# Nanobody design against a Chloroflexota Cys-tRNA(Pro)/Cys-tRNA(Cys) deacylase

Target deacylase: MPPSKPPAVRLLEARKVPHRLIRFDPAIRSAVDVAREAGVEPARVLKTLVLEPEPPQRKPVLLMVPATIEVDLKQLAAVLGLKRLRMARHADAERMTGLEVGGISALALAGKGFPALVDAAALRHATVFVSAGVRGADIELAPADLVAVTGARAVDLRPGTSAE

Starting nanobody (numbered sequentially, not by an antibody scheme): QVQLQESGGGLVQAGGSLRLSCAASGSIFSIYAMGWYRQAPGKQRELVAAIFSNGETNYANSVKGRFTISRDNAANTVYLQMNSLKPEDTAVYYCNVIARTSRFGSKVYWGQGTQVTVSS

In silico complex, binder last:
């Protein structure tokens, strides 16, 4: 049976956003391994983290970062004017997004009220890869289109850097 | 609300040069990046060049060494100097601006586009 169209592809086609769908073994769960499978620089493959802010927000915050980056959540919270941020547990992330961990996608969640952030360094590439909303599928697209669809704020995640 | 006005497109022979301009106006809180994209008939829009608020630049491989992006911060204007033009550079060129709109939000603004036609 042909696999169903991933949620993000449906949205991008409806909005006529240039993109390319990449499929890979759905058992591959890490963005670094996706980069290896696709033969692309790991810095161009973004993982999506589901963050729970304090004070509480109506929705968790989605953060898109390169596969190679560990995020200082204290620094990010300070940049955003929040008391703290924490990583949502897998079960909570799935419940709050309706997507499986390993397939969580800011593109698939566009328009559903999730605040989104993207590592500013990702915007320096001609294209980036993000989950299509299911395990085993990524979407390649221009970073400006990623921002346009998700509304994501670019944040500088280098140590000691402030937001503008 | 940001408004973009492109200019500088036109018809030029291969090997020639053009300079595109795009002026951003309106209430601009914070511009992160300005850039140029192009779309040829029957093809998807593609990145040509971008310049970031810190001055860093990015170019598509197909234009490196021939095109130069620059920005006048005081005028919120981005330029694309296009040298050694080839017929394959024929496209509508769009400028864009990525600007912060809130604590969690950014928005991308697009110009209406300017036609560049390179004859052989």
């Amino acid at each position: 049976m042909p696999p169903s169209k991933p949620p993000a592809v449906r949205l991008l086609e409806a909005r006529k956003v240039p993109h390319r769908l990449i499929r890979f073994d759905p058992a591959i769960r890490s963005a670094v391994d996706v980069a290896r499978e696709a033969g692309v620089e790991p810095a161009r493959v973004l993982k999506t983290l589901v963050l729970e802010p304090e004070p509480p927000q109506r929705k968790p915050v989605l953060l898109m970062v390169p596969a190679t980056i560990e995020v200082d959540l204290k620094q990010l919270a300070a940049v955003l004017g929040l008391k703290r941020l924490r990583m949502a547990r897998h079960a909570d992330a799935e419940r709050m997004t309706g997507l499986e961990v390993g397939g969580i996608s800011a593109l698939a969640l566009a328009g559903k009220g999730f605040p989104a952030l993207v590592d500013a360094a990702a915007l320096r590439h001609a294209t980036v890869f993000v989950s299509a909303g299911v395990r085993g599928a990524d979407i390649e697209l221009a970073p400006a289109d990623l921002v346009a669809v998700t509304g994501a704020r670019a944040v500088d995640l280098r140590p000691g850097t402030s937001a503008e | 609300q940001v408004q973009l006005q492109e200019s500088g497109g036109g018809l030029v022979q291969a090997g020639g040069s053009l300079r595109l301009s795009c002026a951003a106006s309106g209430s601009i809180f914070s511009i992160y990046a300005m850039g140029w994209y192009r779309q040829a008939p029957g093809k998807q829009r593609e990145l040509v060049a971008a310049i970031f608020s810190n001055g860093e630049t990015n170019y598509a491989n197909s234009v490196k060494g021939r095109f130069t992006i620059s920005r006048d911060n005081a005028a919120n204007t981005v330029y694309l100097q296009m040298n050694s033009l080839k017929p394959e550079d024929t496209a509508v060129y769009y400028c864009n601006v990525i600007a912060r709109t809130s604590r969690f939000g950014s928005k991308v603004y697009w110009g209406q586009g300017t036609q560049v036609t390179v004859s052989s």

All structures and outcomes here were computed rather than measured.

## CDR1 and the tip of CDR3

Carrying Y32->I in CDR1, the binder was predicted to bind less well than the starting design. The tyrosine had hydrogen-bonded to the backbone of target A120 and rested against A120, L123 and A154. Isoleucine, shorter and without a hydroxyl, reached only A154. A new bond from binder S106 to that residue's backbone apparently did not compensate, and Y32 stayed.

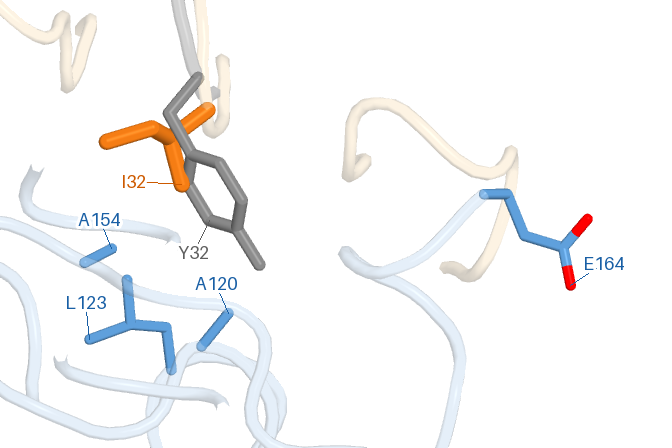
Y32->I beside target A120, L123 and A154, with the old side chain gray, the new one orange and target residues blue. Only one of the repeated predictions is pictured each time, with dashes for its possible hydrogen bonds; only those that persist from model to model count as bonds in the text.

With F104->W in CDR3, predicted binding was tighter than the running best. Phenylalanine had touched target L80 and P115, while tryptophan also reached V61, L82 and L117. The larger ring probably filled this hydrophobic pocket more completely, and W104 was carried forward.

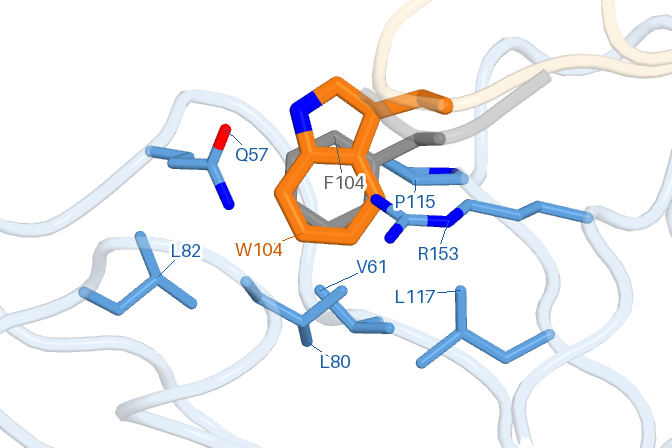
F104->W among target V61, L80, L82, P115 and L117.

Carrying R103->I, the modelled complex appeared less stable than the running best. Isoleucine kept the main-chain hydrogen bond to target R153, but lost those arginine had made to the backbone of target L80 and G81. A long side chain that donates hydrogen bonds seems to suit this spot beside the pocket.

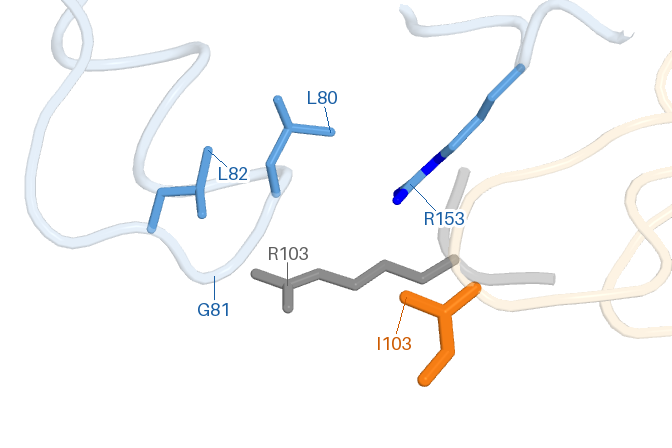
R103->I near target L80, G81 and R153.

For W104->S, the prediction was much weaker binding than the running best. No reliable bound arrangement emerged. A small polar serine cannot cover the nonpolar surface from target V61 to L117, which suggests that the ring anchored the whole interface.

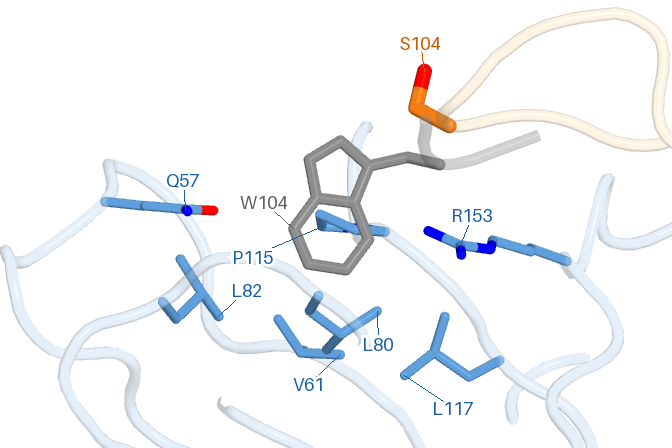
W104->S with target V61, L80, L82, P115 and L117.

Binding under N54->S, R103->P, W104->Y and K107->G together was predicted to be severely impaired, and the binder could not be placed with confidence. Binder N54 had only grazed target R124, and K107 had no consistent partner. Losing the R103 hydrogen bonds and shrinking the pocket ring are likelier causes, though this variant cannot separate them.

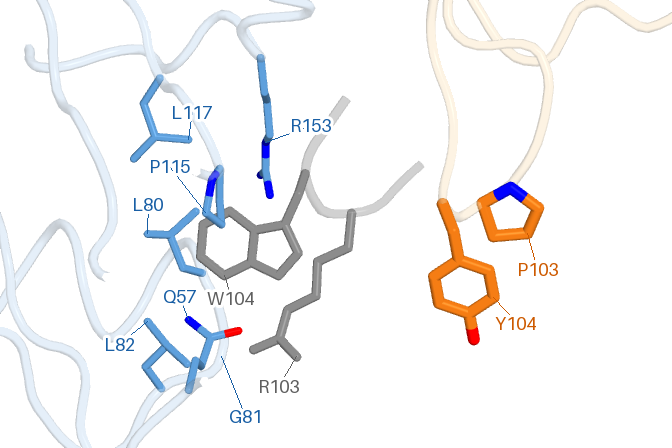
W104->Y and R103->P laid onto the earlier design's pose, near target L80, G81, L82 and P115.

## CDR2 and the flanks of CDR3

Carrying E56->Y in CDR2, the binder was about unchanged in predicted binding. Glutamate had formed a salt bridge with target R124, and tyrosine lay against the same arginine instead. Aromatic rings often pair well with arginine, so one interaction may have substituted for the other. The running best kept E56.

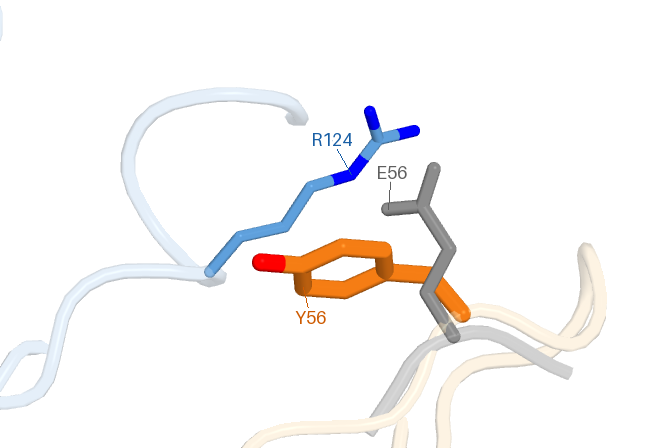
E56->Y next to target R124.

With S106->T in CDR3, binding was expected to be far looser than the running best. Serine had made a main-chain hydrogen bond with target G151 and bonded to the backbone of A152. Threonine instead touched target V147 and bonded to the A154 backbone, while binder R103 lost its bond to target L80. The added methyl group probably displaced a closely fitted loop.

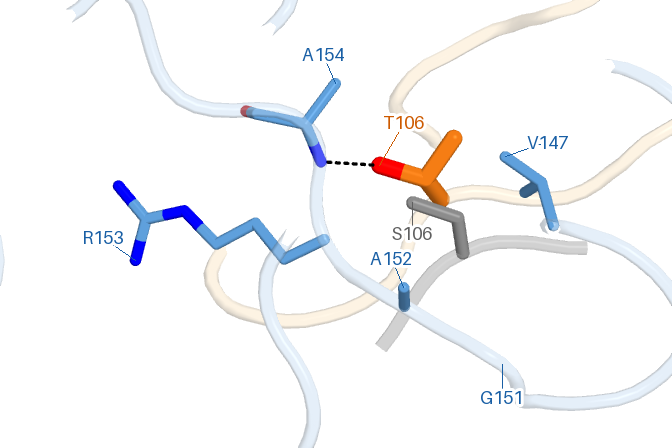
S106->T beside target V147, G151, A152 and A154.

Carrying R100->G, the modelled complex appeared much less stable than the running best. Binder R100 had sat close to target R153, a like charge, and glycine made no lasting contact. The contacts do not explain the loss, although glycine may have made CDR3 too flexible.

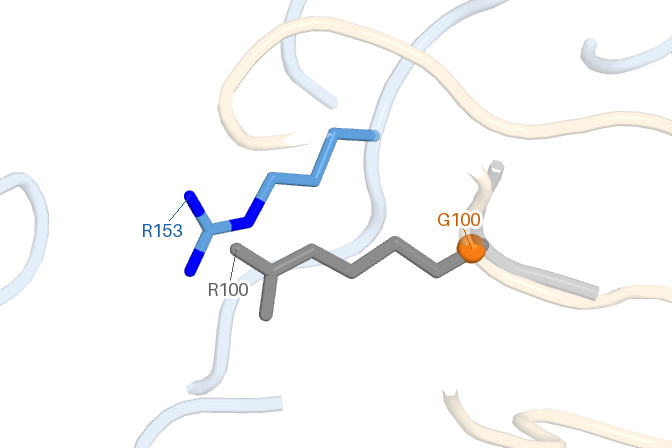
R100->G near target R153.

For F52->G, R100->W, S106->K and V108->L combined, the prediction was greatly weakened binding, with no dependable pose. Binder F52 had covered target L123 and R124, and V108 had fitted against the helix bearing target A144, V147 and A148. The variant stripped away the first contact and added bulk at binder positions 100, 106 and 108. Any of these could have contributed.

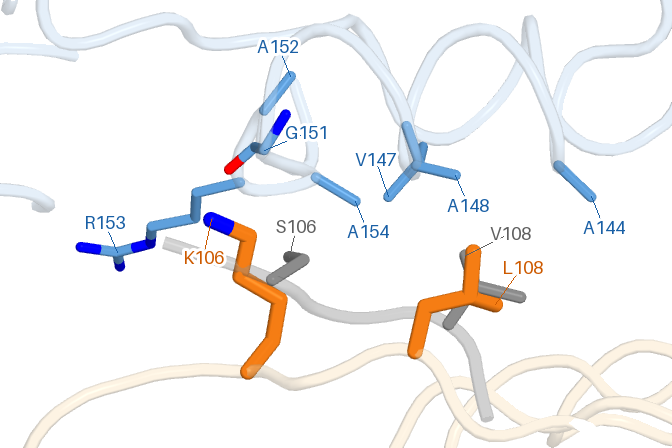
S106->K and V108->L laid onto the earlier design's pose, by target A144, V147, A148, G151 and A152.

## The surface around target R124 and A154

Binding under N58->M in CDR2 was predicted to improve. Asparagine had hydrogen-bonded to the backbone of target R124, whereas methionine lay along R124 and H125. Broader contact from a flexible nonpolar chain apparently outweighed the lost bond, and M58 joined the running best.

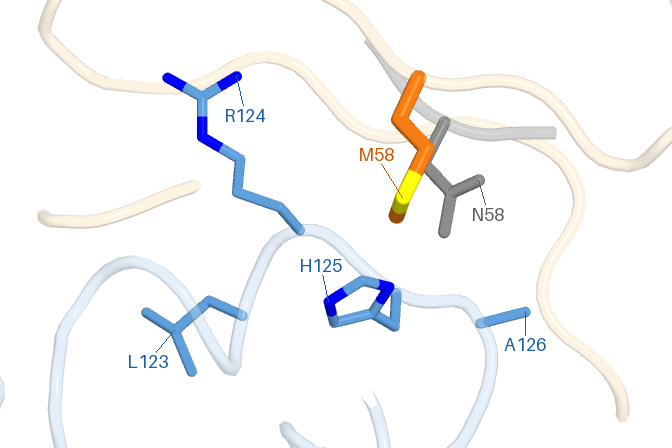
N58->M alongside target R124, H125 and A126.

Carrying Y32->D, F52->V, M58->N and G105->R, the binder was predicted to bind better than the running best. Aspartate kept the contact and backbone hydrogen bond that Y32 was by then making with target A154, but gave up L123. Valine held on to target L123 and R124 and added A120. Binder N58 regained its bond to the R124 backbone, and R105 only skimmed target T150 and G151.

Elsewhere, binder A33, A50 and N54 gained contacts with target L123, R124 and R158, respectively. Framework Q44 and R45 left target P18, and R45 lost its salt bridge to target D145. Smaller side chains at 32 and 52 may have let the loops settle closer, but no single replacement can take the credit. All four were carried forward.

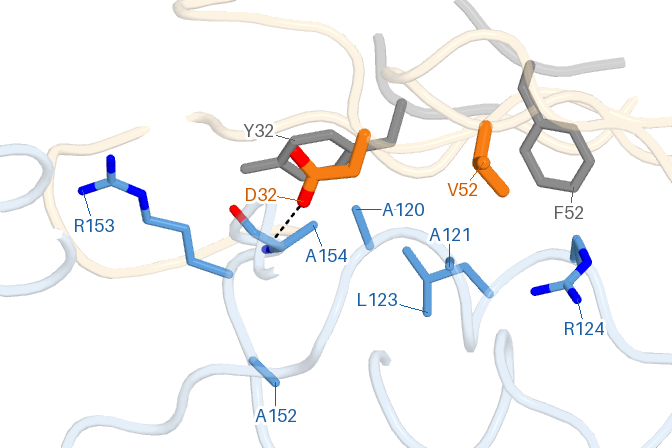
Y32->D and F52->V facing target A120, L123, R124 and A154.

With D32->N, V52->R, E56->V and R105->K, predicted binding was far looser than the running best. Binder N32 lacked the hydrogen bond to target A154. R52 bonded to the backbone of target A120 but left L123 and R124, V56 lost the salt bridge, and K105 stayed peripheral. The recently gained A33, A50 and N54 contacts vanished, although binder S106 bonded to target A152 again. Putting a positive charge near target R124 while removing a negative one plausibly hurt, but neither was tested alone.

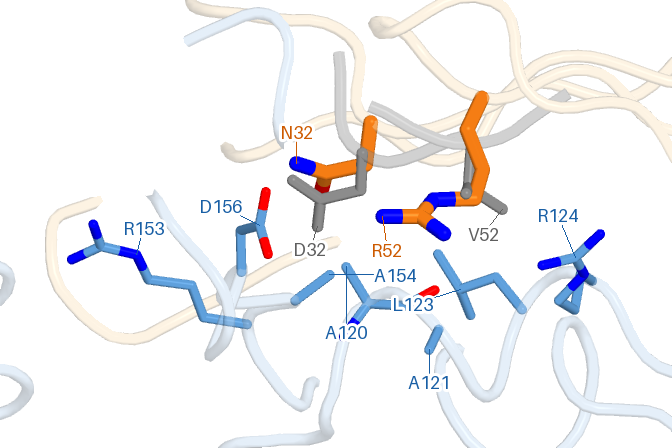
V52->R and D32->N near target A120, L123, R124 and A154.

## Side chains near target R153, R158 and R124

Carrying R100->K, the modelled complex appeared far less stable than the running best. Lysine touched target R153 as arginine had, with the same charge, and even added a hydrogen bond to the A154 backbone. Again the contacts offer no explanation. Taken with the glycine variant, this suggests a need for arginine itself, perhaps because its flat guanidinium group can stack on another arginine.

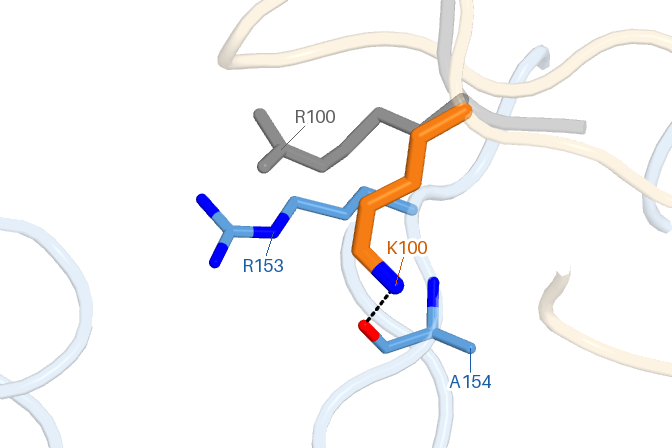
R100->K beside target R153 and A154.

For N54->H in CDR2, the prediction was essentially unchanged binding. Asparagine had touched target R158, and histidine extended to A120, A121 and D156 as well. Those extra contacts may have been too superficial to matter, and N54 stayed.

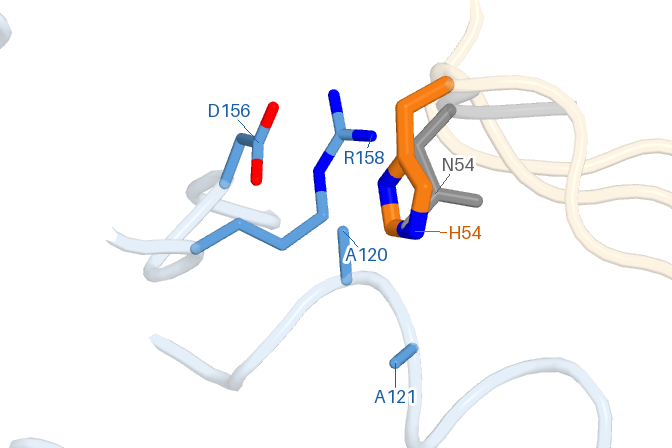
N54->H among target A120, A121, D156 and R158.

Binding under N58->D was predicted to be roughly preserved. Aspartate still leaned on target R124 but lost the hydrogen bond to its backbone. A negative charge near the arginine may have offset that loss. N58 was retained.

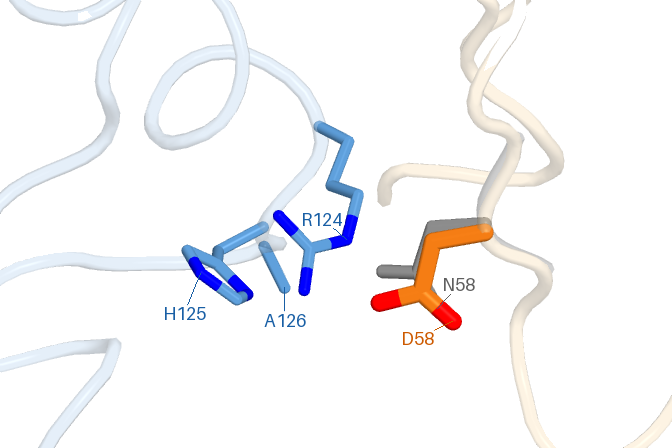
N58->D near target R124, H125 and A126.

Carrying R105->A in CDR3, the binder was about level with the running best in predicted binding. Arginine had merely brushed target T150 and G151, and alanine did the same with G151 and R153. The arginine side chain therefore probably contributed little to the earlier four-replacement gain, though it remained in the design.

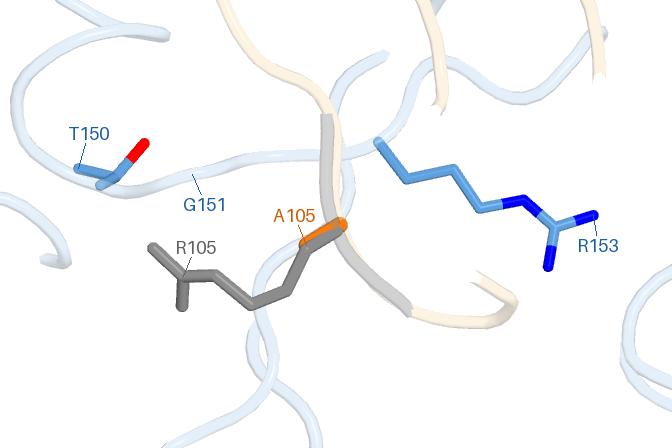
R105->A next to target T150, G151 and R153.

## The whole interface

The best design overall combined F104->W with Y32->D, F52->V and G105->R. It had a confidently modelled interface and was predicted to bind far better than the start.

Final nanobody: QVQLQESGGGLVQAGGSLRLSCAASGSIFSIDAMGWYRQAPGKQRELVAAIVSNGETNYANSVKGRFTISRDNAANTVYLQMNSLKPEDTAVYYCNVIARTSRWRSKVYWGQGTQVTVSS

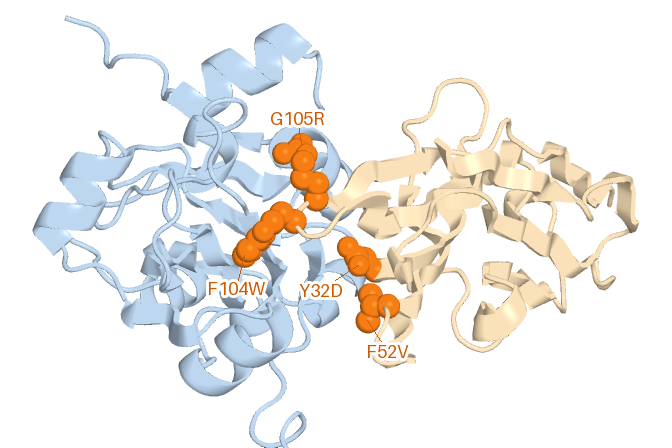
The final complex, with the target pale blue, the binder pale orange and side chains that differ from the start as orange spheres.

The predictions favor a large aromatic anchor at binder position 104, with tryptophan filling the pocket of target V61, L80, L82, P115 and L117. Around it, they favor R103 for bonding to the target L80 and G81 backbone, a small serine at 106 against target G151, and arginine specifically at 100. Binder I98 and V108 supply nonpolar contact with the helix carrying target A144 and V147, though neither was varied alone.

Near target A120, L123, R124 and A154, the favored combination has compact D32 and V52, with position 32 hydrogen-bonding to the target backbone. There is more freedom at binder 54 (N or H), 56 (E or Y) and 105 (R or A). At 58, aspartate matched asparagine, while methionine was favored in an earlier background and was not retried in the final one.

The models argue against serine at 104, isoleucine at 32 or 103, and glycine at 100. They also warn against trusting conservative swaps in CDR3, where S106->T and R100->K each carried a large predicted cost.